# Design review: a nanobody against a TIGR02450 family Trp-rich protein

The target was a TIGR02450 family Trp-rich protein from Alteromonadales.

Target sequence: MTQKNVVNPKHLLHSKWTAQQVVKKQKHFIVVELIVDDDNVVQACDIEAVINQQRQRIDWRLLKDKTVWLPGWK

Starting nanobody, numbered sequentially along its chain: EVQLVESGGGTVQPGGSLRLSCEVSGTLFLLNAYGWDRQAPGKQRELVATISITGRTDYADSVKGRFAISRDKDKNTVYLEMNNLKPEDTAVYYCDVRRSYSGPDYPGRSWGQGTQVTVSS

Modelled complex:
Amino acid sequence: MTQKNVVNPKHLLHSKWTAQQVVKKQKHFIVVELIVDDDNVVQACDIEAVINQQRQRIDWRLLKDKTVWLPGWK
Amino acid sequence: EVQLVESGGGTVQPGGSLRLSCEVSGTLFLLNAYGWDRQAPGKQRELVATISITGRTDYADSVKGRFAISRDKDKNTVYLEMNNLKPEDTAVYYCDVRRSYSGPDYPGRSWGQGTQVTVSS
């Protein structure tokens, strides 16, 4: 069993994610913005909790961690 | 904007215990690492303990076995349990958040205002 999700930054915007541990009913998330550097390389994304629209900027590579994230809304 | 509010400091005798609390708001609690720093008068701020996004903990050598960092996701709170306190532990203790991303307009770390811990006989 691998510890990583396959994440392609070209398909990151509007991708759907499920948190493995739920805080304040924040289970389902969607990527709403990409942050790119001067060379158009994706560095981060803003992930938004569906329930209350709270956003946070994260290193997009965190989405690869299967212990934290599942792809899709599960 | 992220806010970190420390509490639980006070004055205790050597060998005593305290639990510091850090209430975190303005962020998605489990998407960050957290830590405690301290600064004694006339000394540089030093790292005391950290807890990673996945819950792994690490400690300064001077506090290993005596201090424990933890978090409670239901209360958005980070704790520092301090046992067998020594006069050398006297300092202002600061909670900090450690974001997974930092950039020119997005700071990677922020600190609270601190809480005083004084260990005196």

All structures and outcomes here are computed predictions, and none was checked by experiment.

## Step 1: L28A/L31T

Predicted engagement of the target by the L28A/L31T variant waned sharply. In the binder's CDR1, Leu28 had packed against target Phe29, Gln54 and Gln56, with a backbone hydrogen bond to Gln56, while Leu31 had rested on target Trp69. The variant had no reliable pose. Both replacements removed hydrophobic surface, a plausible cause, but their effects could not be separated.

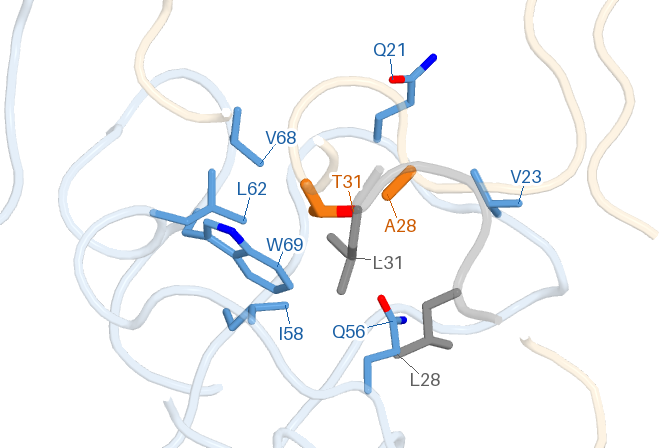
L28A/L31T near target Val23, Gln56 and Trp69, with old side chains in gray, new ones in orange and target residues in blue. The close-ups each come from a single predicted structure, whose polar contacts are dashed; the discussion ignores those that don't recur across predictions.

## Step 2: I53F/S100D

If tested, I53F/S100D would be expected to fall far behind the working design, still the starting nanobody. Binder Ile53 in CDR2 and Ser100 in CDR3 had both touched Leu62 on a target helix, and Ser100 had hydrogen-bonded to the backbone of target Asp59. No dependable complex emerged. Phenylalanine may have crowded Leu62, or the new aspartate may have been repelled by Asp59.

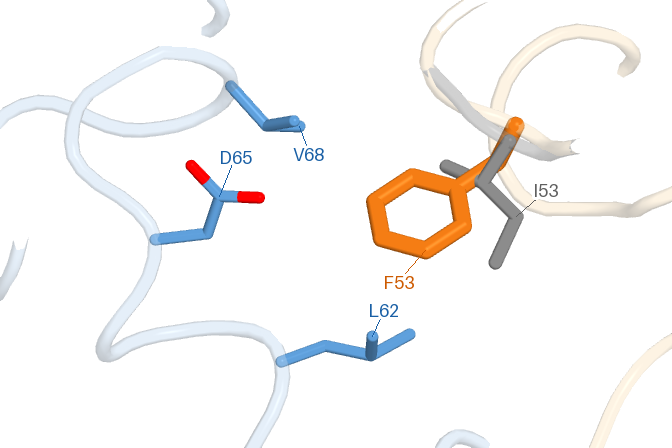
I53F overlaid on the earlier pose, with target Leu62, Asp65 and Val68.

## Step 3: N32Q/Y106D

In the modelled complex, N32Q/Y106D bound far less favorably than the working design. Binder Asn32 in CDR1 had hydrogen-bonded to target Gln56, and Tyr106 in CDR3 had lain against target Arg57. Glutamine lengthened the first side chain, and aspartate removed the ring from the second. Although aspartate can pair with arginine, the variant's placement was too uncertain to show this, and either change could have been responsible.

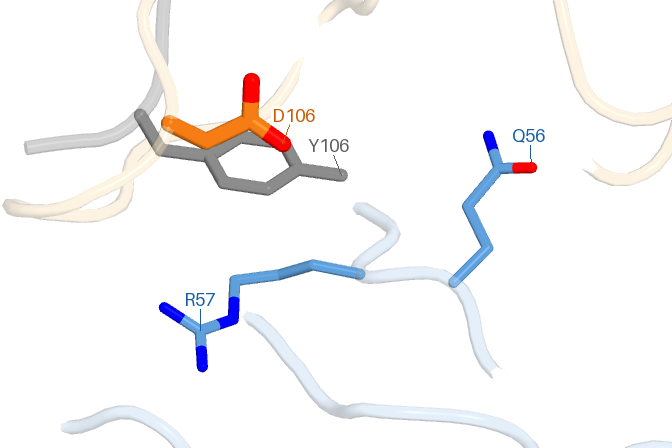
Y106D overlaid on the earlier pose, with target Gln56 and Arg57.

## Step 4: L28D

With L28D, the complex was predicted to form much less readily. Leucine's packing against target Phe29, Gln54 and Gln56 gave way to no credible binding arrangement. This single change suggested that binder position 28 needed nonpolar bulk, since a short carboxylate would be costly to bury beside Phe29.

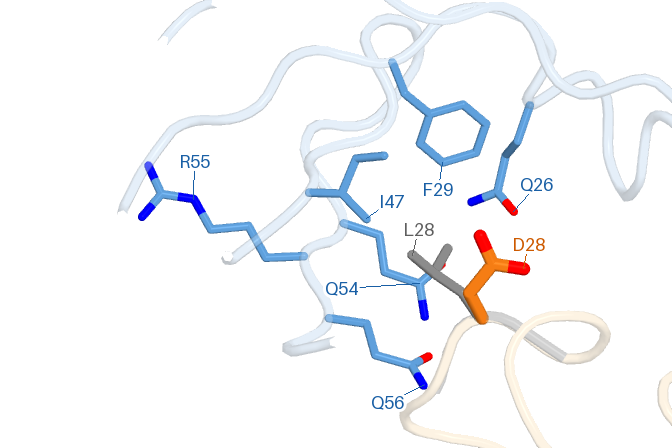
L28D overlaid on the earlier pose, with target Phe29, Gln54 and Gln56.

## Step 5: L28T/Y101W

The computed call on L28T/Y101W was much worse. Binder Leu28 had covered target Phe29, and Tyr101 in CDR3 had fitted against target Ala44, Arg57 and Ile58. The variant could not be placed with confidence. Threonine may have been too small and polar, or tryptophan too broad, and the pairing left the question open.

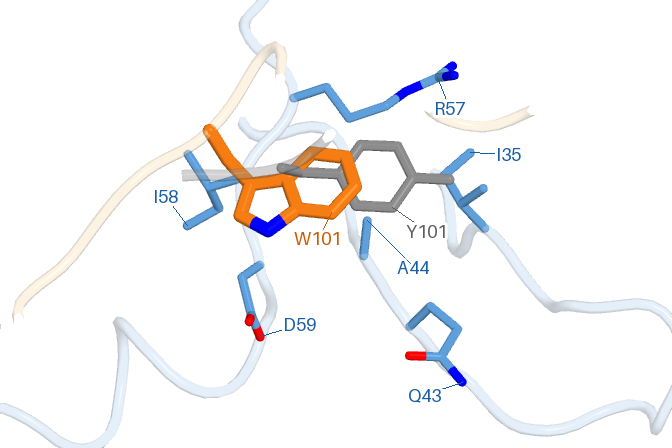
Y101W with target Ala44, Arg57 and Ile58.

## Step 6: T27S

Modelled engagement of the target fell steeply with T27S. Binder Thr27 in CDR1 had hydrogen-bonded to target Gln56 and, through its backbone, to target Gln54. Serine could in principle make both bonds, so these contacts did not explain the loss of a reliable pose. Threonine's methyl group may have helped orient the hydroxyl or shape the loop.

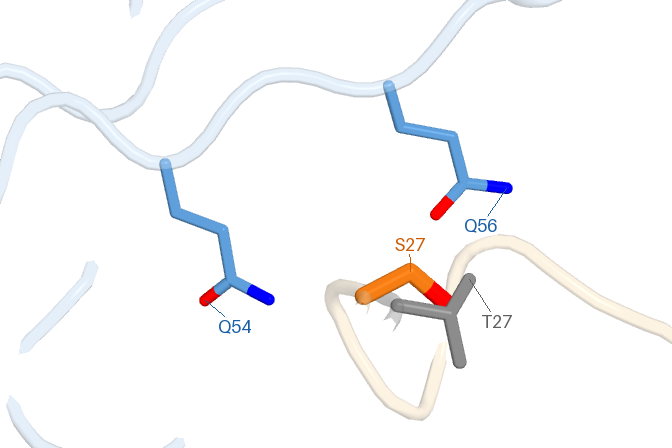
T27S overlaid on the earlier pose, with target Gln54 and Gln56.

## Step 7: L28Y/T54Y

In a test, L28Y/T54Y would be expected to come out ahead of the working design. Binder Tyr28 kept leucine's contact with target Phe29 and the backbone bond to Gln56. It gave up packing on Gln54 and Gln56 but reached Val23 and Gln26 in a target loop, and hydrogen-bonded to the backbone of Gln21. In CDR2, binder Thr54 had only grazed target Asp65, Thr67 and Val68, whereas Tyr54 hydrogen-bonded to Asp65.

Elsewhere, binder Leu31 gained contact with target Gln56, and framework residues Lys73 and Asn76 with target Gln21 and Lys24, respectively. Both tyrosines apparently brought polar partners within reach, though this step could not divide the credit. Both were carried into the working design.

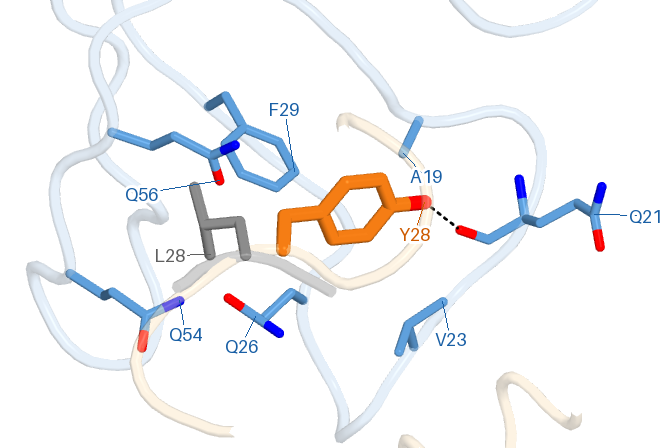
L28Y with target Gln21, Val23, Gln26, Phe29 and Gln56.

## Step 8: Y28L

The Y28L variant, which retained Tyr54, was modelled as binding less favorably than the working design. The restored leucine packed on target Phe29, Ile47, Gln54 and Gln56 and kept the backbone bond, but lost tyrosine's hold on Gln21, Val23 and Gln26. Binder Leu31 also lost contact with target Gln56 and Ile58, as did binder Lys73 with target Gln21. This reversal isolated a benefit from Tyr28, probably its reach into the target loop, and the tyrosine stayed.

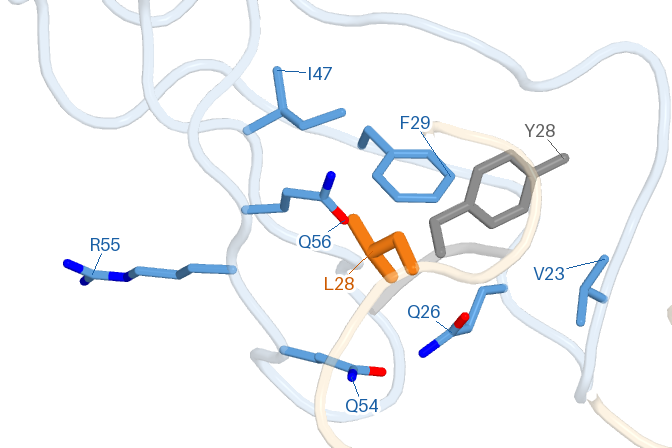
Y28L with target Phe29, Ile47, Gln54 and Gln56.

## Step 9: L31I

After L31I, the complex was predicted to form more readily. Binder Leu31 had packed on target Gln56, Ile58 and Trp69. Isoleucine kept the last two and exchanged Gln56 for Leu62, giving it a wholly hydrophobic set of partners. That closer match apparently outweighed the loss of the hydrogen bond between binder Asn32 and target Gln56. Ile31 joined the working design.

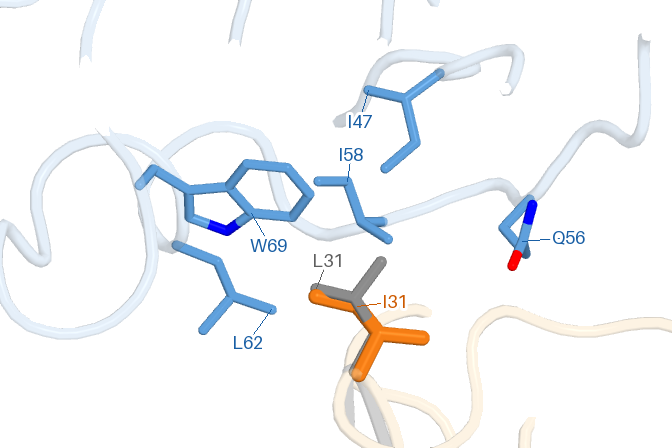
L31I with target Gln56, Ile58, Leu62 and Trp69.

## Step 10: G26T

For G26T, the predicted verdict was far worse. Binder Gly26 in CDR1 had only brushed target Gln54, yet threonine left no trustworthy pose. So marginal a contact explained little. Glycine may have allowed a backbone shape, or a close approach, that positioned the neighboring Thr27 and Tyr28.

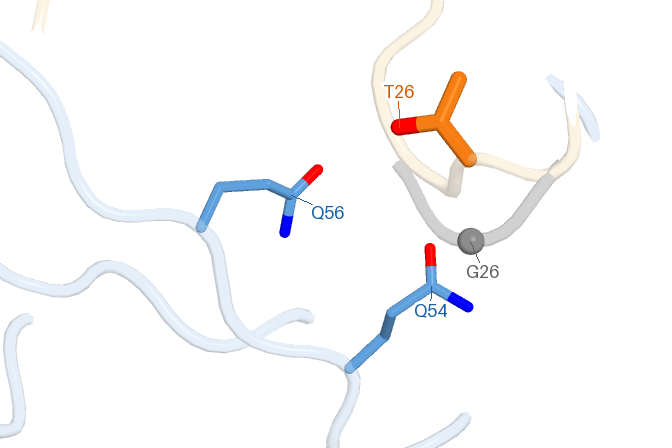
G26T overlaid on the earlier pose, with target Gln54 and Gln56.

## Step 11: S100W

Computed engagement of the target dropped heavily with S100W. Binder Ser100 had sat against target Leu62 while bonding to the backbone of Asp59, and no convincing complex remained with tryptophan. The site seemed to favor a small polar residue, perhaps because a large ring could not fit so near the target backbone.

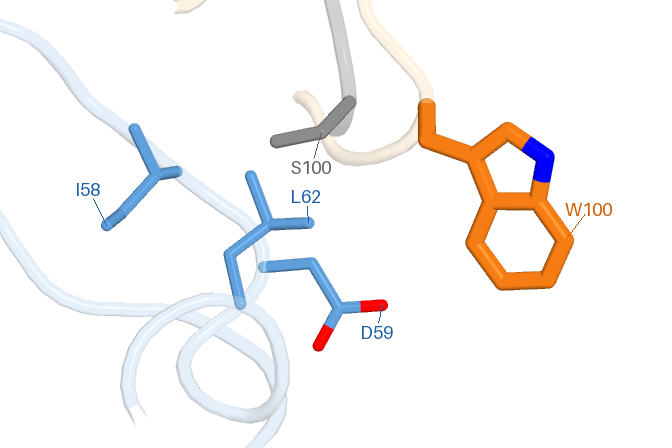
S100W overlaid on the earlier pose, with target Ile58, Asp59 and Leu62.

## Step 12: L30F/S100D

Put to a test, L30F/S100D would be expected to trail the working design by a wide margin. Binder Leu30 in CDR1 had packed on target Gln21 and Val23, and Ser100 had bonded to target Asp59. The variant's position on the target was unresolved. S100D had also featured in step 2, which made charge repulsion a suspect, but it was never tried alone and phenylalanine's bulk could also have mattered.

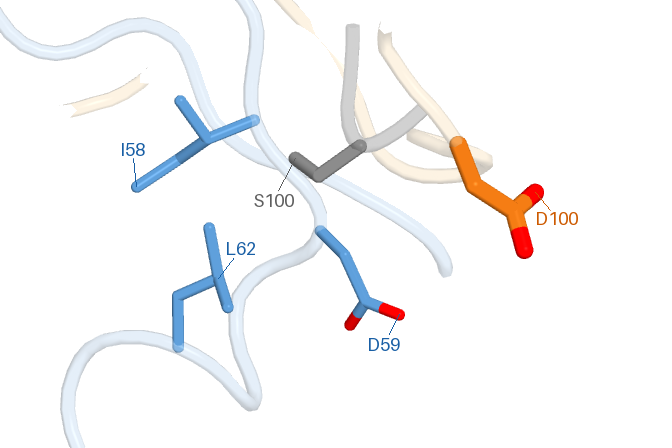
S100D overlaid on the earlier pose, with target Ile58, Asp59 and Leu62.

## Step 13: G26T/Y106D

Modelled binding of G26T/Y106D was much less favorable than that of the working design. Binder Gly26 had skimmed target Gln54, while Tyr106 had both packed on target Arg57 and hydrogen-bonded to its backbone. No secure pose was found. G26T had done this on its own, so the step showed only that Y106D did not rescue it.

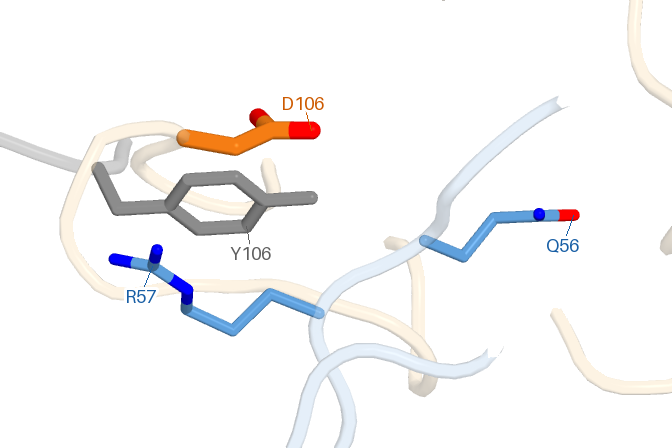
Y106D overlaid on the earlier pose, with target Gln56 and Arg57.

## Step 14: G26E/Y28W

With G26E/Y28W, predicted complex formation was far less ready. Binder Tyr28 had nestled among target Ala19, Val23, Gln26 and Phe29 while bonding to the Gln21 backbone, and the variant had no reliable placement. Tryptophan was bulkier and lacked the hydroxyl. However, glutamate displaced the apparently sensitive binder Gly26 beside target Gln54, so tryptophan could not be judged separately.

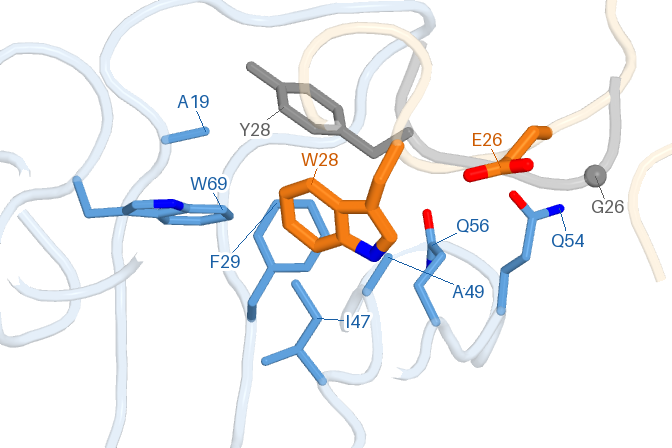
G26E/Y28W overlaid on the earlier pose, with target Ala19, Phe29, Gln54 and Gln56.

## Step 15: T27N/I31Y

The computed call on T27N/I31Y was substantially worse. Binder Thr27 had bonded to target Gln54 and Gln56 and packed on the latter, while Ile31 had lain among target Ile58, Leu62 and Trp69. The resulting complex was too uncertain to read. Asparagine may have upset the bonding geometry, or tyrosine may have overfilled the hydrophobic site.

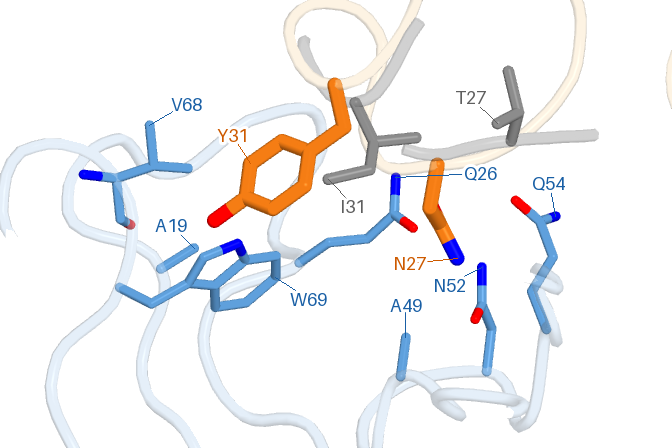
T27N/I31Y overlaid on the earlier pose, with target Gln54, Val68 and Trp69.

## Step 16: I31H

Predicted engagement of the target weakened greatly with I31H. Isoleucine's packing on target Ile58, Leu62 and Trp69 was replaced by no dependable pose. A flat, polar imidazole was probably a poor match for a patch that had accommodated both leucine and isoleucine.

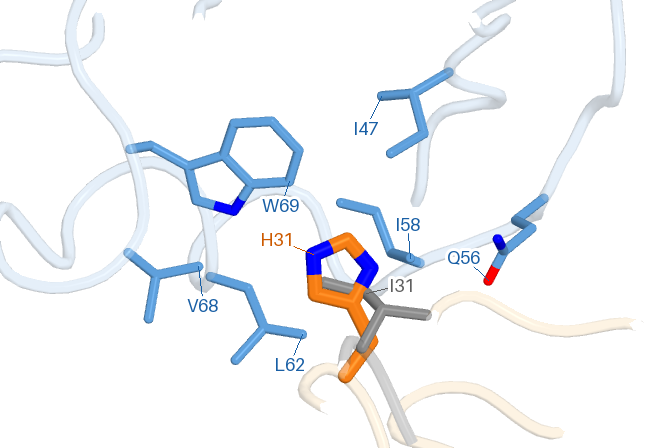
I31H with target Ile58, Leu62 and Trp69.

## The final design

The best design was L28Y/L31I/T54Y, reached in step 9. It was predicted to bind far better than the starting nanobody, with a confidently modelled interface.

Final sequence: EVQLVESGGGTVQPGGSLRLSCEVSGTYFLINAYGWDRQAPGKQRELVATISIYGRTDYADSVKGRFAISRDKDKNTVYLEMNNLKPEDTAVYYCDVRRSYSGPDYPGRSWGQGTQVTVSS

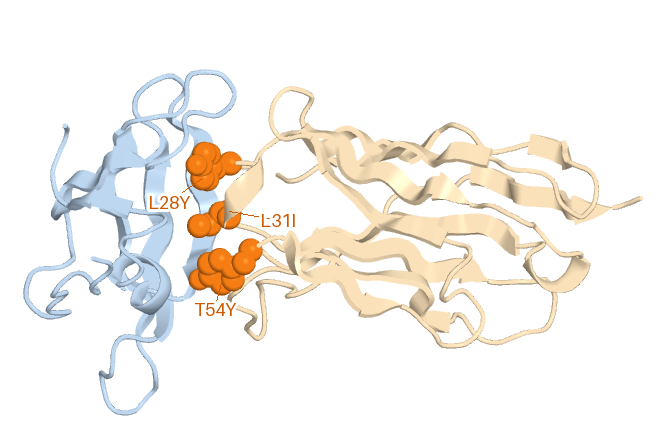
The final complex, with the target in pale blue, the binder in pale orange and the side chains changed from the start as orange spheres.

## What this target wants from a binder

The predictions favored a CDR1 that bonded to the target strand at Gln54 and Gln56 and covered the hydrophobic surfaces nearby. On the binder, that meant glycine at 26 and threonine at 27. Position 28 did best with tyrosine, which spanned target Phe29 and the Gln21 loop. Position 31 preferred an aliphatic side chain, isoleucine over leucine, against target Ile58, Leu62 and Trp69.

In CDR3, the favored design kept a small polar Ser100 at target Asp59, with aromatic Tyr101 and Tyr106 against target Arg57. Binder Tyr54 bonded to target Asp65, while binder Leu30, Lys73 and Asn76 lined the target loop from Gln21 to Lys24. Of these positions, only Ser100 was changed in isolation.

The clearest things to avoid, each heavily disfavored alone in the predictions, were threonine at binder position 26, serine at 27, aspartate at 28, histidine at 31 and tryptophan at 100. Substitutions seen only in disfavored pairs, including S100D and Y106D, remained suspect rather than excluded.